# Nanobody mutations against the IS66 accessory protein TnpB

The target was the IS66 family insertion sequence element accessory protein TnpB.

Target sequence: MGIEAVCGAAESKSGMYWVVGASVDFRCGAERLLMQVREVLGRNPLDGSAFVFRNRRSNRIKVLRVDAQGVWLATRRLHEGRFCWVSALEPMASLTRRQFRWLCAGVDWQRLSASLPLEMQV

Starting nanobody, numbered sequentially along the chain: QLQLVESGGGLVQAGGSLRLSCTASGSNYRMGWFRQGPGKEREFVAVISRSGGFTYYVDSVKGRFTISRDNAKNTLYLQMNSLKSEDTAVYYCAATREGSIPEAKYWGKGTRVTVSS

Every structure and outcome here was predicted by computer, and nothing was measured in a lab.

## F54Y

F54Y added a hydroxyl to a ring in the binder's CDR2 that lay against target R32, M35 and E39. Predicted binding was essentially unchanged, and the starting design remained the incumbent. The tyrosine met target M35, E39 and V40, suggesting that either aromatic ring could cover this helix.

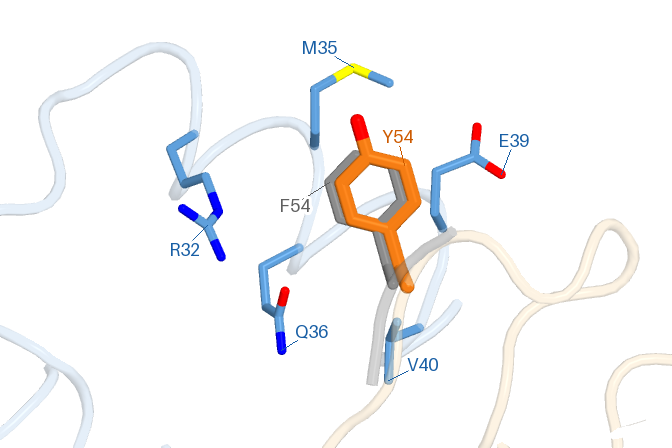
F54Y beside target R32, M35, E39 and V40, with the old side chain gray, the new one orange and target residues blue. Dashes in these pictures mark polar contacts in a single prediction; some don't hold up in repeat predictions, and the text doesn't count them.

## S49H

Binder S49, also in CDR2, rested on target E39 before its mutation to histidine. Predicted affinity fell sharply, and the mutant was dropped. It could not be placed reliably on the target, perhaps because the ring needed more room than the helix allowed.

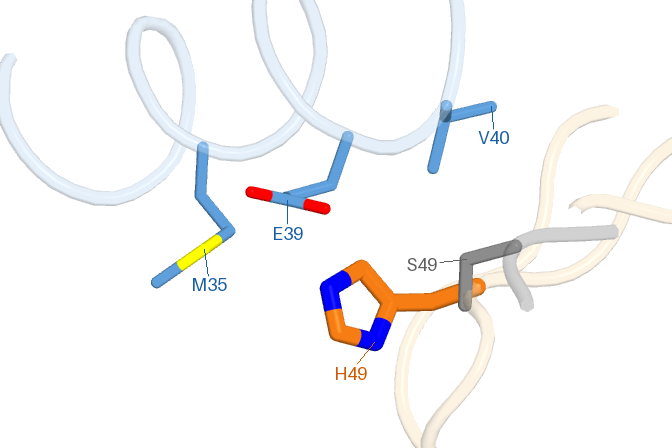
S49H with target M35, E39 and V40.

## R30K

R30K replaced the binder's CDR1 arginine, which hydrogen-bonded to the backbone of target E39 and touched V40. Computed binding went down steeply, so arginine stayed. No dependable complex emerged. Lysine kept the positive charge, which suggested that arginine's reach or its flat, hydrogen-bonding guanidinium group mattered.

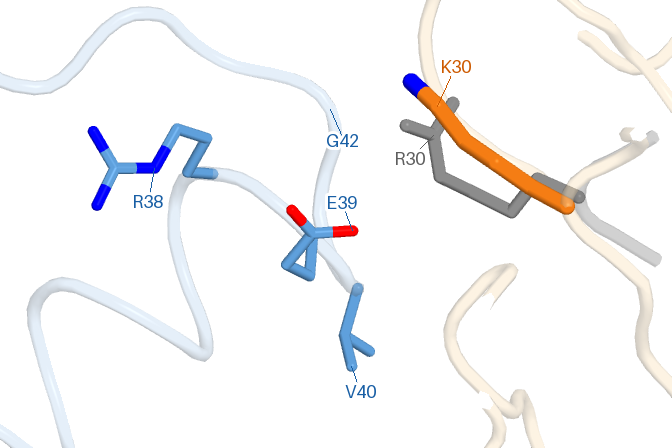
R30K with target R38, E39, V40 and G42.

## S49E

S49E put a glutamate where the binder's serine had touched target E39. Predicted binding was far weaker, and the incumbent stood. The mutant's position was uncertain, but a longer side chain could have crowded the helix, with repulsion from target E39 adding to the cost.

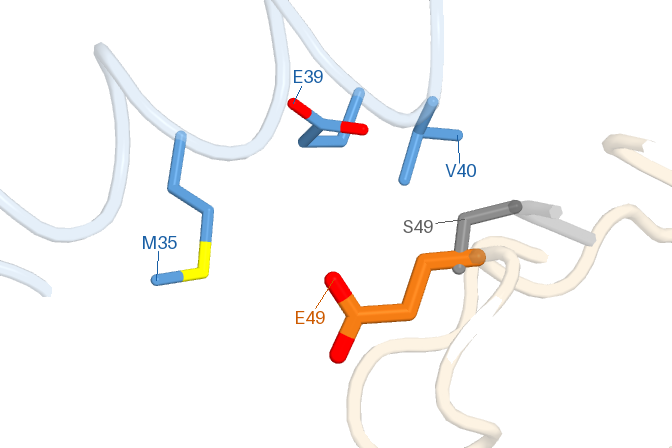
S49E with target M35, E39 and V40.

## S49T

S49T added a methyl group to the same binder serine beside target E39. The mutant was discarded after a large fall in predicted affinity. It gave no trustworthy pose despite retaining a hydroxyl, so the site may have been too tight for even a small branch.

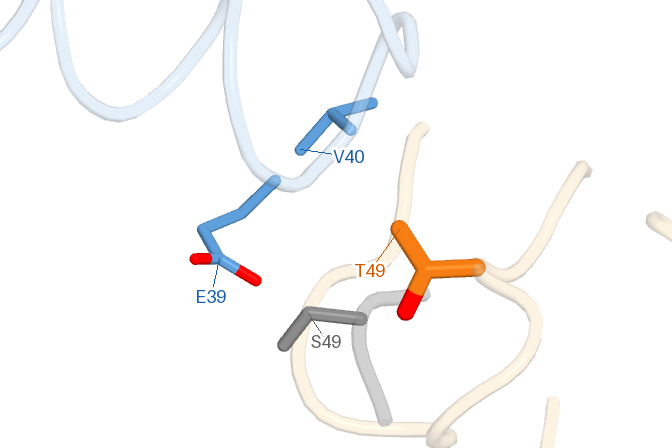
S49T with target E39 and V40.

## Y56W

Binder Y56, just past CDR2, became tryptophan. The tyrosine had touched target V20, A22, V40, L41 and P91 and hydrogen-bonded to the backbones of A22 and P91. Computed binding went down, and the mutation was not kept. The new contacts were unresolved, though the larger indole plausibly fitted poorly between the target's helix and loops.

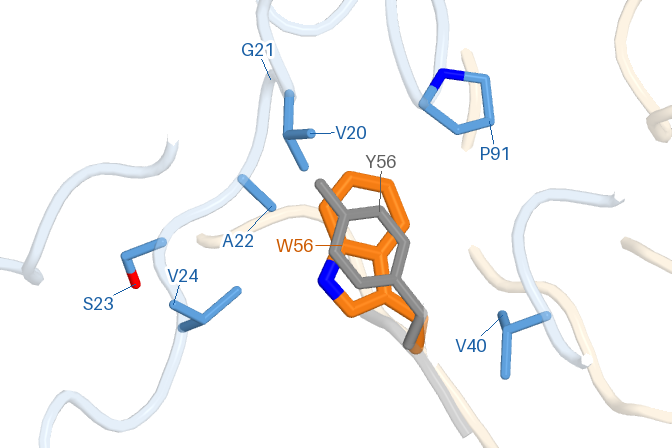
Y56W with target V20, A22, V40 and P91.

## R30S and T55P

This mutant combined R30S and T55P. Binder R30 had engaged target E39 and V40, while the backbone of binder T55 hydrogen-bonded to target Q36. Predicted binding was much weaker, and neither mutation advanced. With no reliable pose, either could have been responsible: serine lacks arginine's reach, and proline constrains the backbone and removes its amide hydrogen.

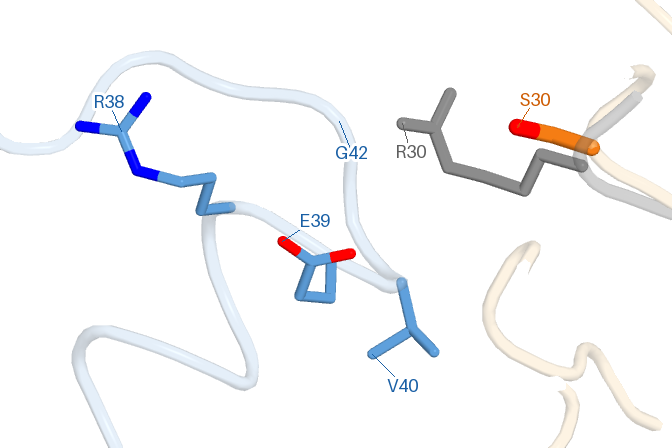
R30S, with the mutant laid onto the earlier design's pose, near target R38, E39, V40 and G42.

## V47F

V47F enlarged a binder residue just before CDR2 that had only grazed target V40. Predicted affinity fell a long way, so valine was retained. The complex was poorly defined. Valine's light contact probably did not mean that there was room for a phenyl ring.

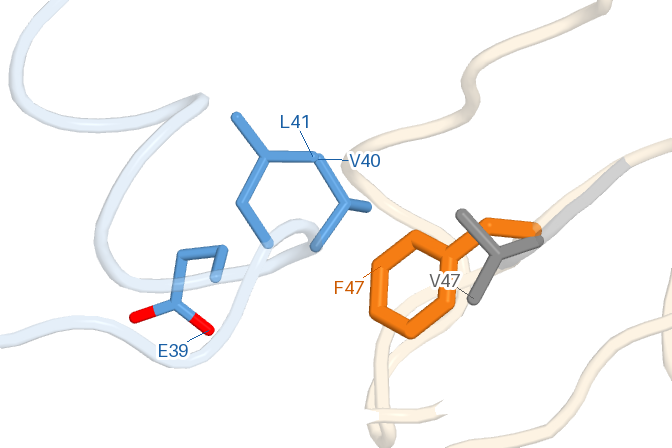
V47F, laid onto the earlier design's pose, near target E39, V40 and L41.

## R30Y and F54V

R30Y and F54V changed binder residues along the target helix, where the arginine had met E39 and V40 and the phenylalanine had covered R32, M35 and E39. Computed binding went far down, leaving the incumbent in place. No arrangement was predicted with confidence. Losing arginine might have sufficed, as the other R30 mutants suggested, but valine's effect was not isolated.

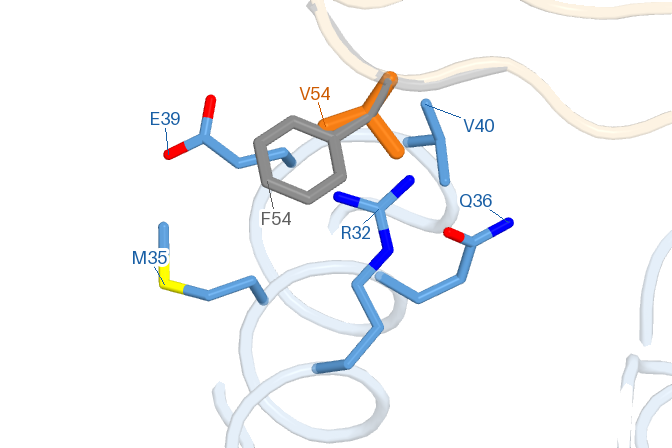
F54V, with the mutant laid onto the earlier design's pose, near target R32, M35 and E39.

## S100G

S100G removed the side chain of a binder CDR3 serine that hydrogen-bonded to target R43. Predicted affinity rose, and this mutant became the incumbent. Glycine only brushed target L41, G42 and R43, and binder P102 lost contact with target E90. The contacts did not explain the gain, though glycine may have let the loop adopt a less strained shape.

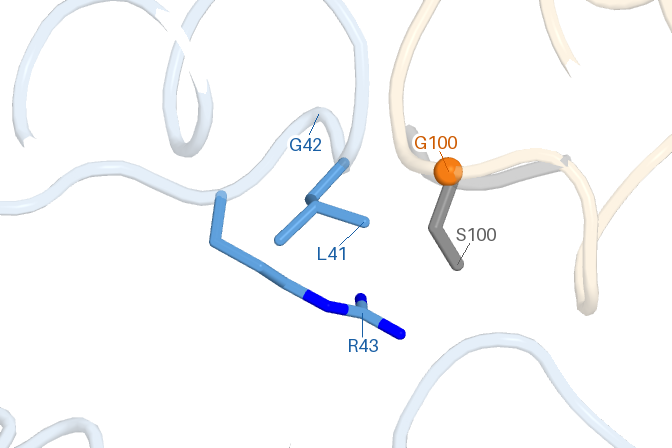
S100G with target L41, G42 and R43.

## R30N

On the S100G background, R30N replaced the binder arginine that reached target V40 and the E39 backbone. Predicted binding became far weaker, and the mutant was set aside. Its placement was unreliable. Asparagine can donate hydrogen bonds, but it probably could not reproduce arginine's length and geometry.

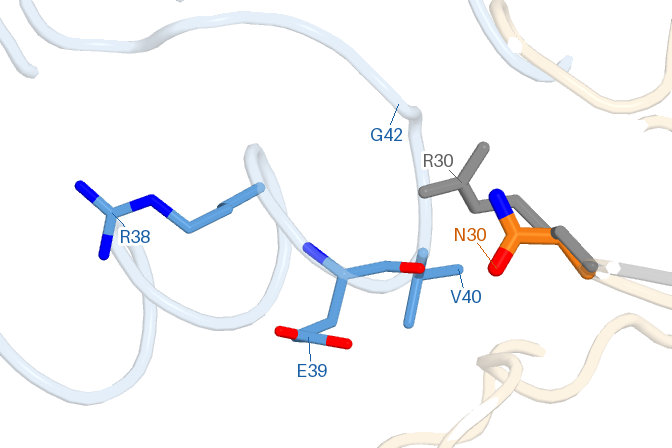
R30N with target R38, E39, V40 and G42.

## F54I and G99Y

F54I was paired with G99Y in CDR3. In the incumbent, binder F54 lay on target M35 and E39, and binder G99 skimmed target G42. Computed binding went down, so both mutations were left behind.

Isoleucine touched target M35, E39 and V40, while tyrosine only grazed G42 and R43. Hydrogen bonds were lost between the binder's T55 backbone and target Q36, and between binder Y56 and the target's G21 backbone. Either isoleucine's branching near the backbone or tyrosine's bulk could have shifted the fit.

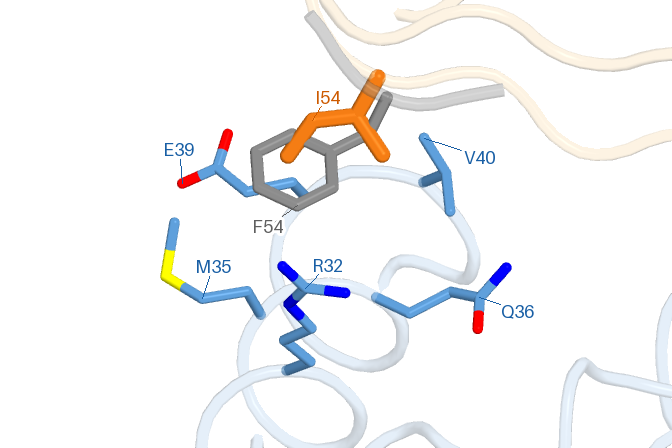
F54I with target M35, Q36, E39 and V40.

## F54L and Y56L

F54L and Y56L exchanged binder aromatics for leucines. The phenylalanine had covered target M35 and E39. The tyrosine had touched target V20, A22, V40, L41 and P91, with hydrogen bonds to the G21, A22 and P91 backbones. Predicted binding was far stronger, and both mutations joined S100G in the incumbent.

Binder L54 lay against target M35, E39 and V40, whereas L56 kept only target A22. Binder R30 gained contact with target G42, and binder D59 lost contact with target A22. Smaller hydrophobic side chains may have let the surfaces settle together better despite the lost hydrogen bonds. Neither leucine was tested alone, so the credit belonged to the pair.

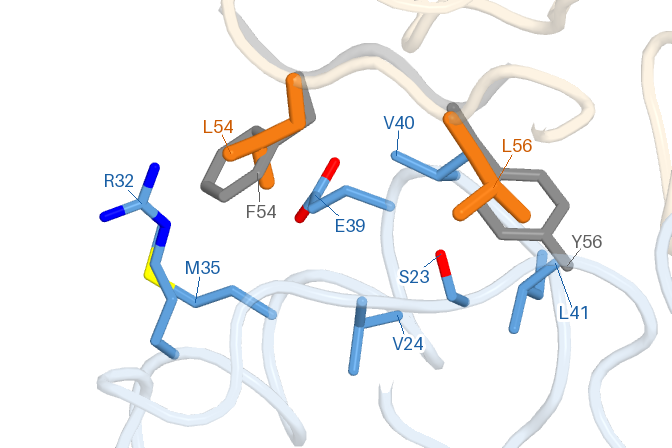
F54L and Y56L with target S23, M35, E39, V40 and L41.

## P102N

P102N replaced a binder CDR3 proline that sat against target P91. Computed binding went up, and the mutation was carried into the incumbent. Asparagine touched both target E90 and P91, while binder R30 and V47 eased away from target G42 and V40, respectively. A more flexible, polar residue may have suited this target loop better.

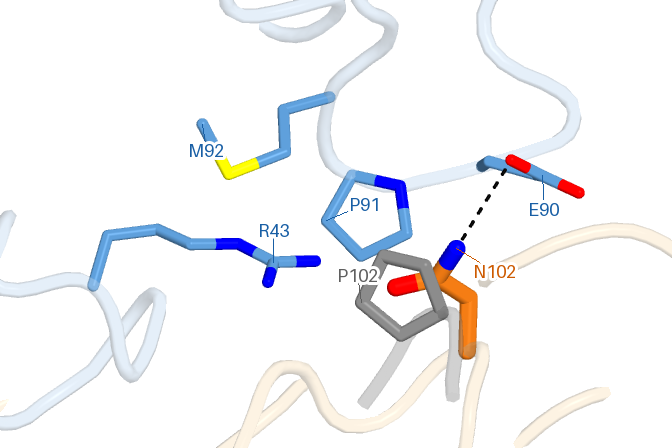
P102N with target R43, E90, P91 and M92.

## G100Y

G100Y put a large ring where the binder's glycine had lightly touched target L41, G42 and R43. Predicted affinity fell steeply, so glycine stayed. Tyrosine contacted target R43, P91 and M92 and hydrogen-bonded to the M92 backbone, and binder V47 regained its contact with target V40. These additions did not account for the fall. As with serine, the loop may have been more strained without glycine.

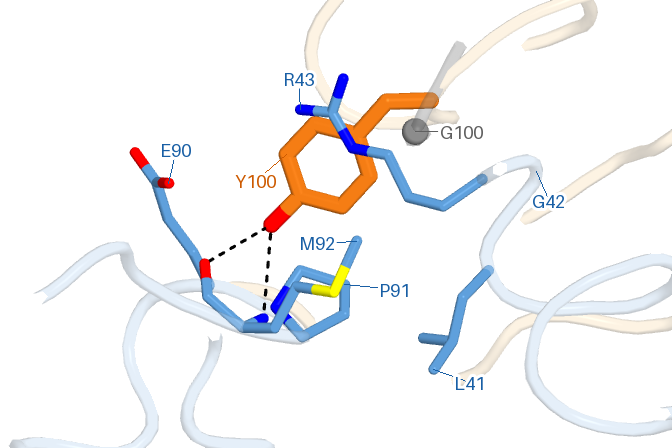
G100Y with target R43, P91 and M92.

## V47E

V47E introduced a charge at the binder valine that lay just within reach of target V40. Predicted binding was much weaker, and the incumbent held. No reliable pose was found. Burying a carboxylate beside a hydrophobic residue was probably costly, and glutamate, like phenylalanine, may have been too large.

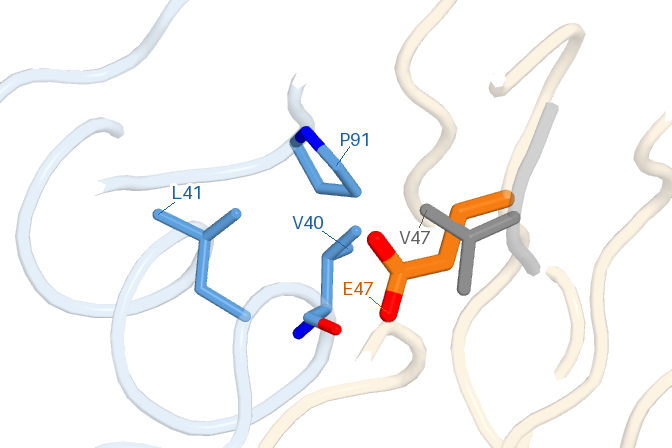
V47E with target V40, L41 and P91.

## The final design and what the predictions favored

The best design carried F54L, Y56L, S100G and P102N. Its interface was modelled with confidence, and its predicted binding was far stronger than that of the starting nanobody.

Final sequence: QLQLVESGGGLVQAGGSLRLSCTASGSNYRMGWFRQGPGKEREFVAVISRSGGLTLYVDSVKGRFTISRDNAKNTLYLQMNSLKSEDTAVYYCAATREGGINEAKYWGKGTRVTVSS

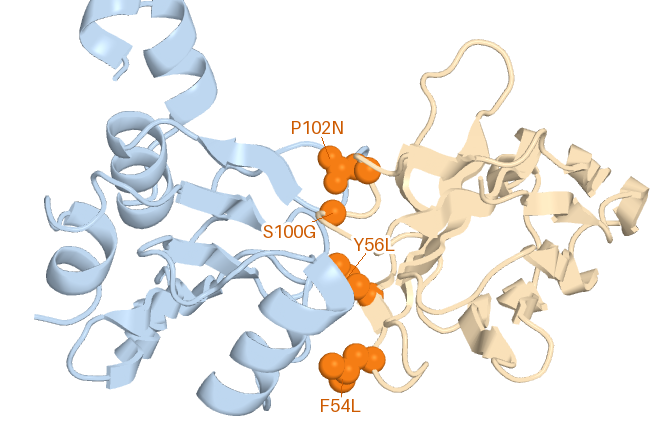
The final complex, with the target pale blue, the binder pale orange and side chains that differ from the start as orange spheres.

Around the target helix bearing E39 and V40, the predictions favored a binder with arginine at 30 to reach the backbone, a small serine at 49 and a compact valine at 47. They preferred leucines at 54 and 56, taken together, to the original aromatics. In CDR3 they favored glycine at 100 and asparagine at 102.

Unchanged residues carried the rest of the modelled interface. Binder E41, E43 and F44 met target L89, with F44 pairing backbone to backbone, and the binder's T55 backbone bonded to target Q36. Binder D59 and K62 hydrogen-bonded to target S23, while binder D59 and E103 formed salt bridges with target R54 and R43, respectively. None of these positions was mutated alone, so their side-chain needs remained open.

The predictions argued against replacing binder R30, enlarging S49, putting bulk or negative charge at 47, or using tryptophan at 56 or tyrosine at 100. Overall, they tended to favor compact side chains, even where larger ones touched more of the target.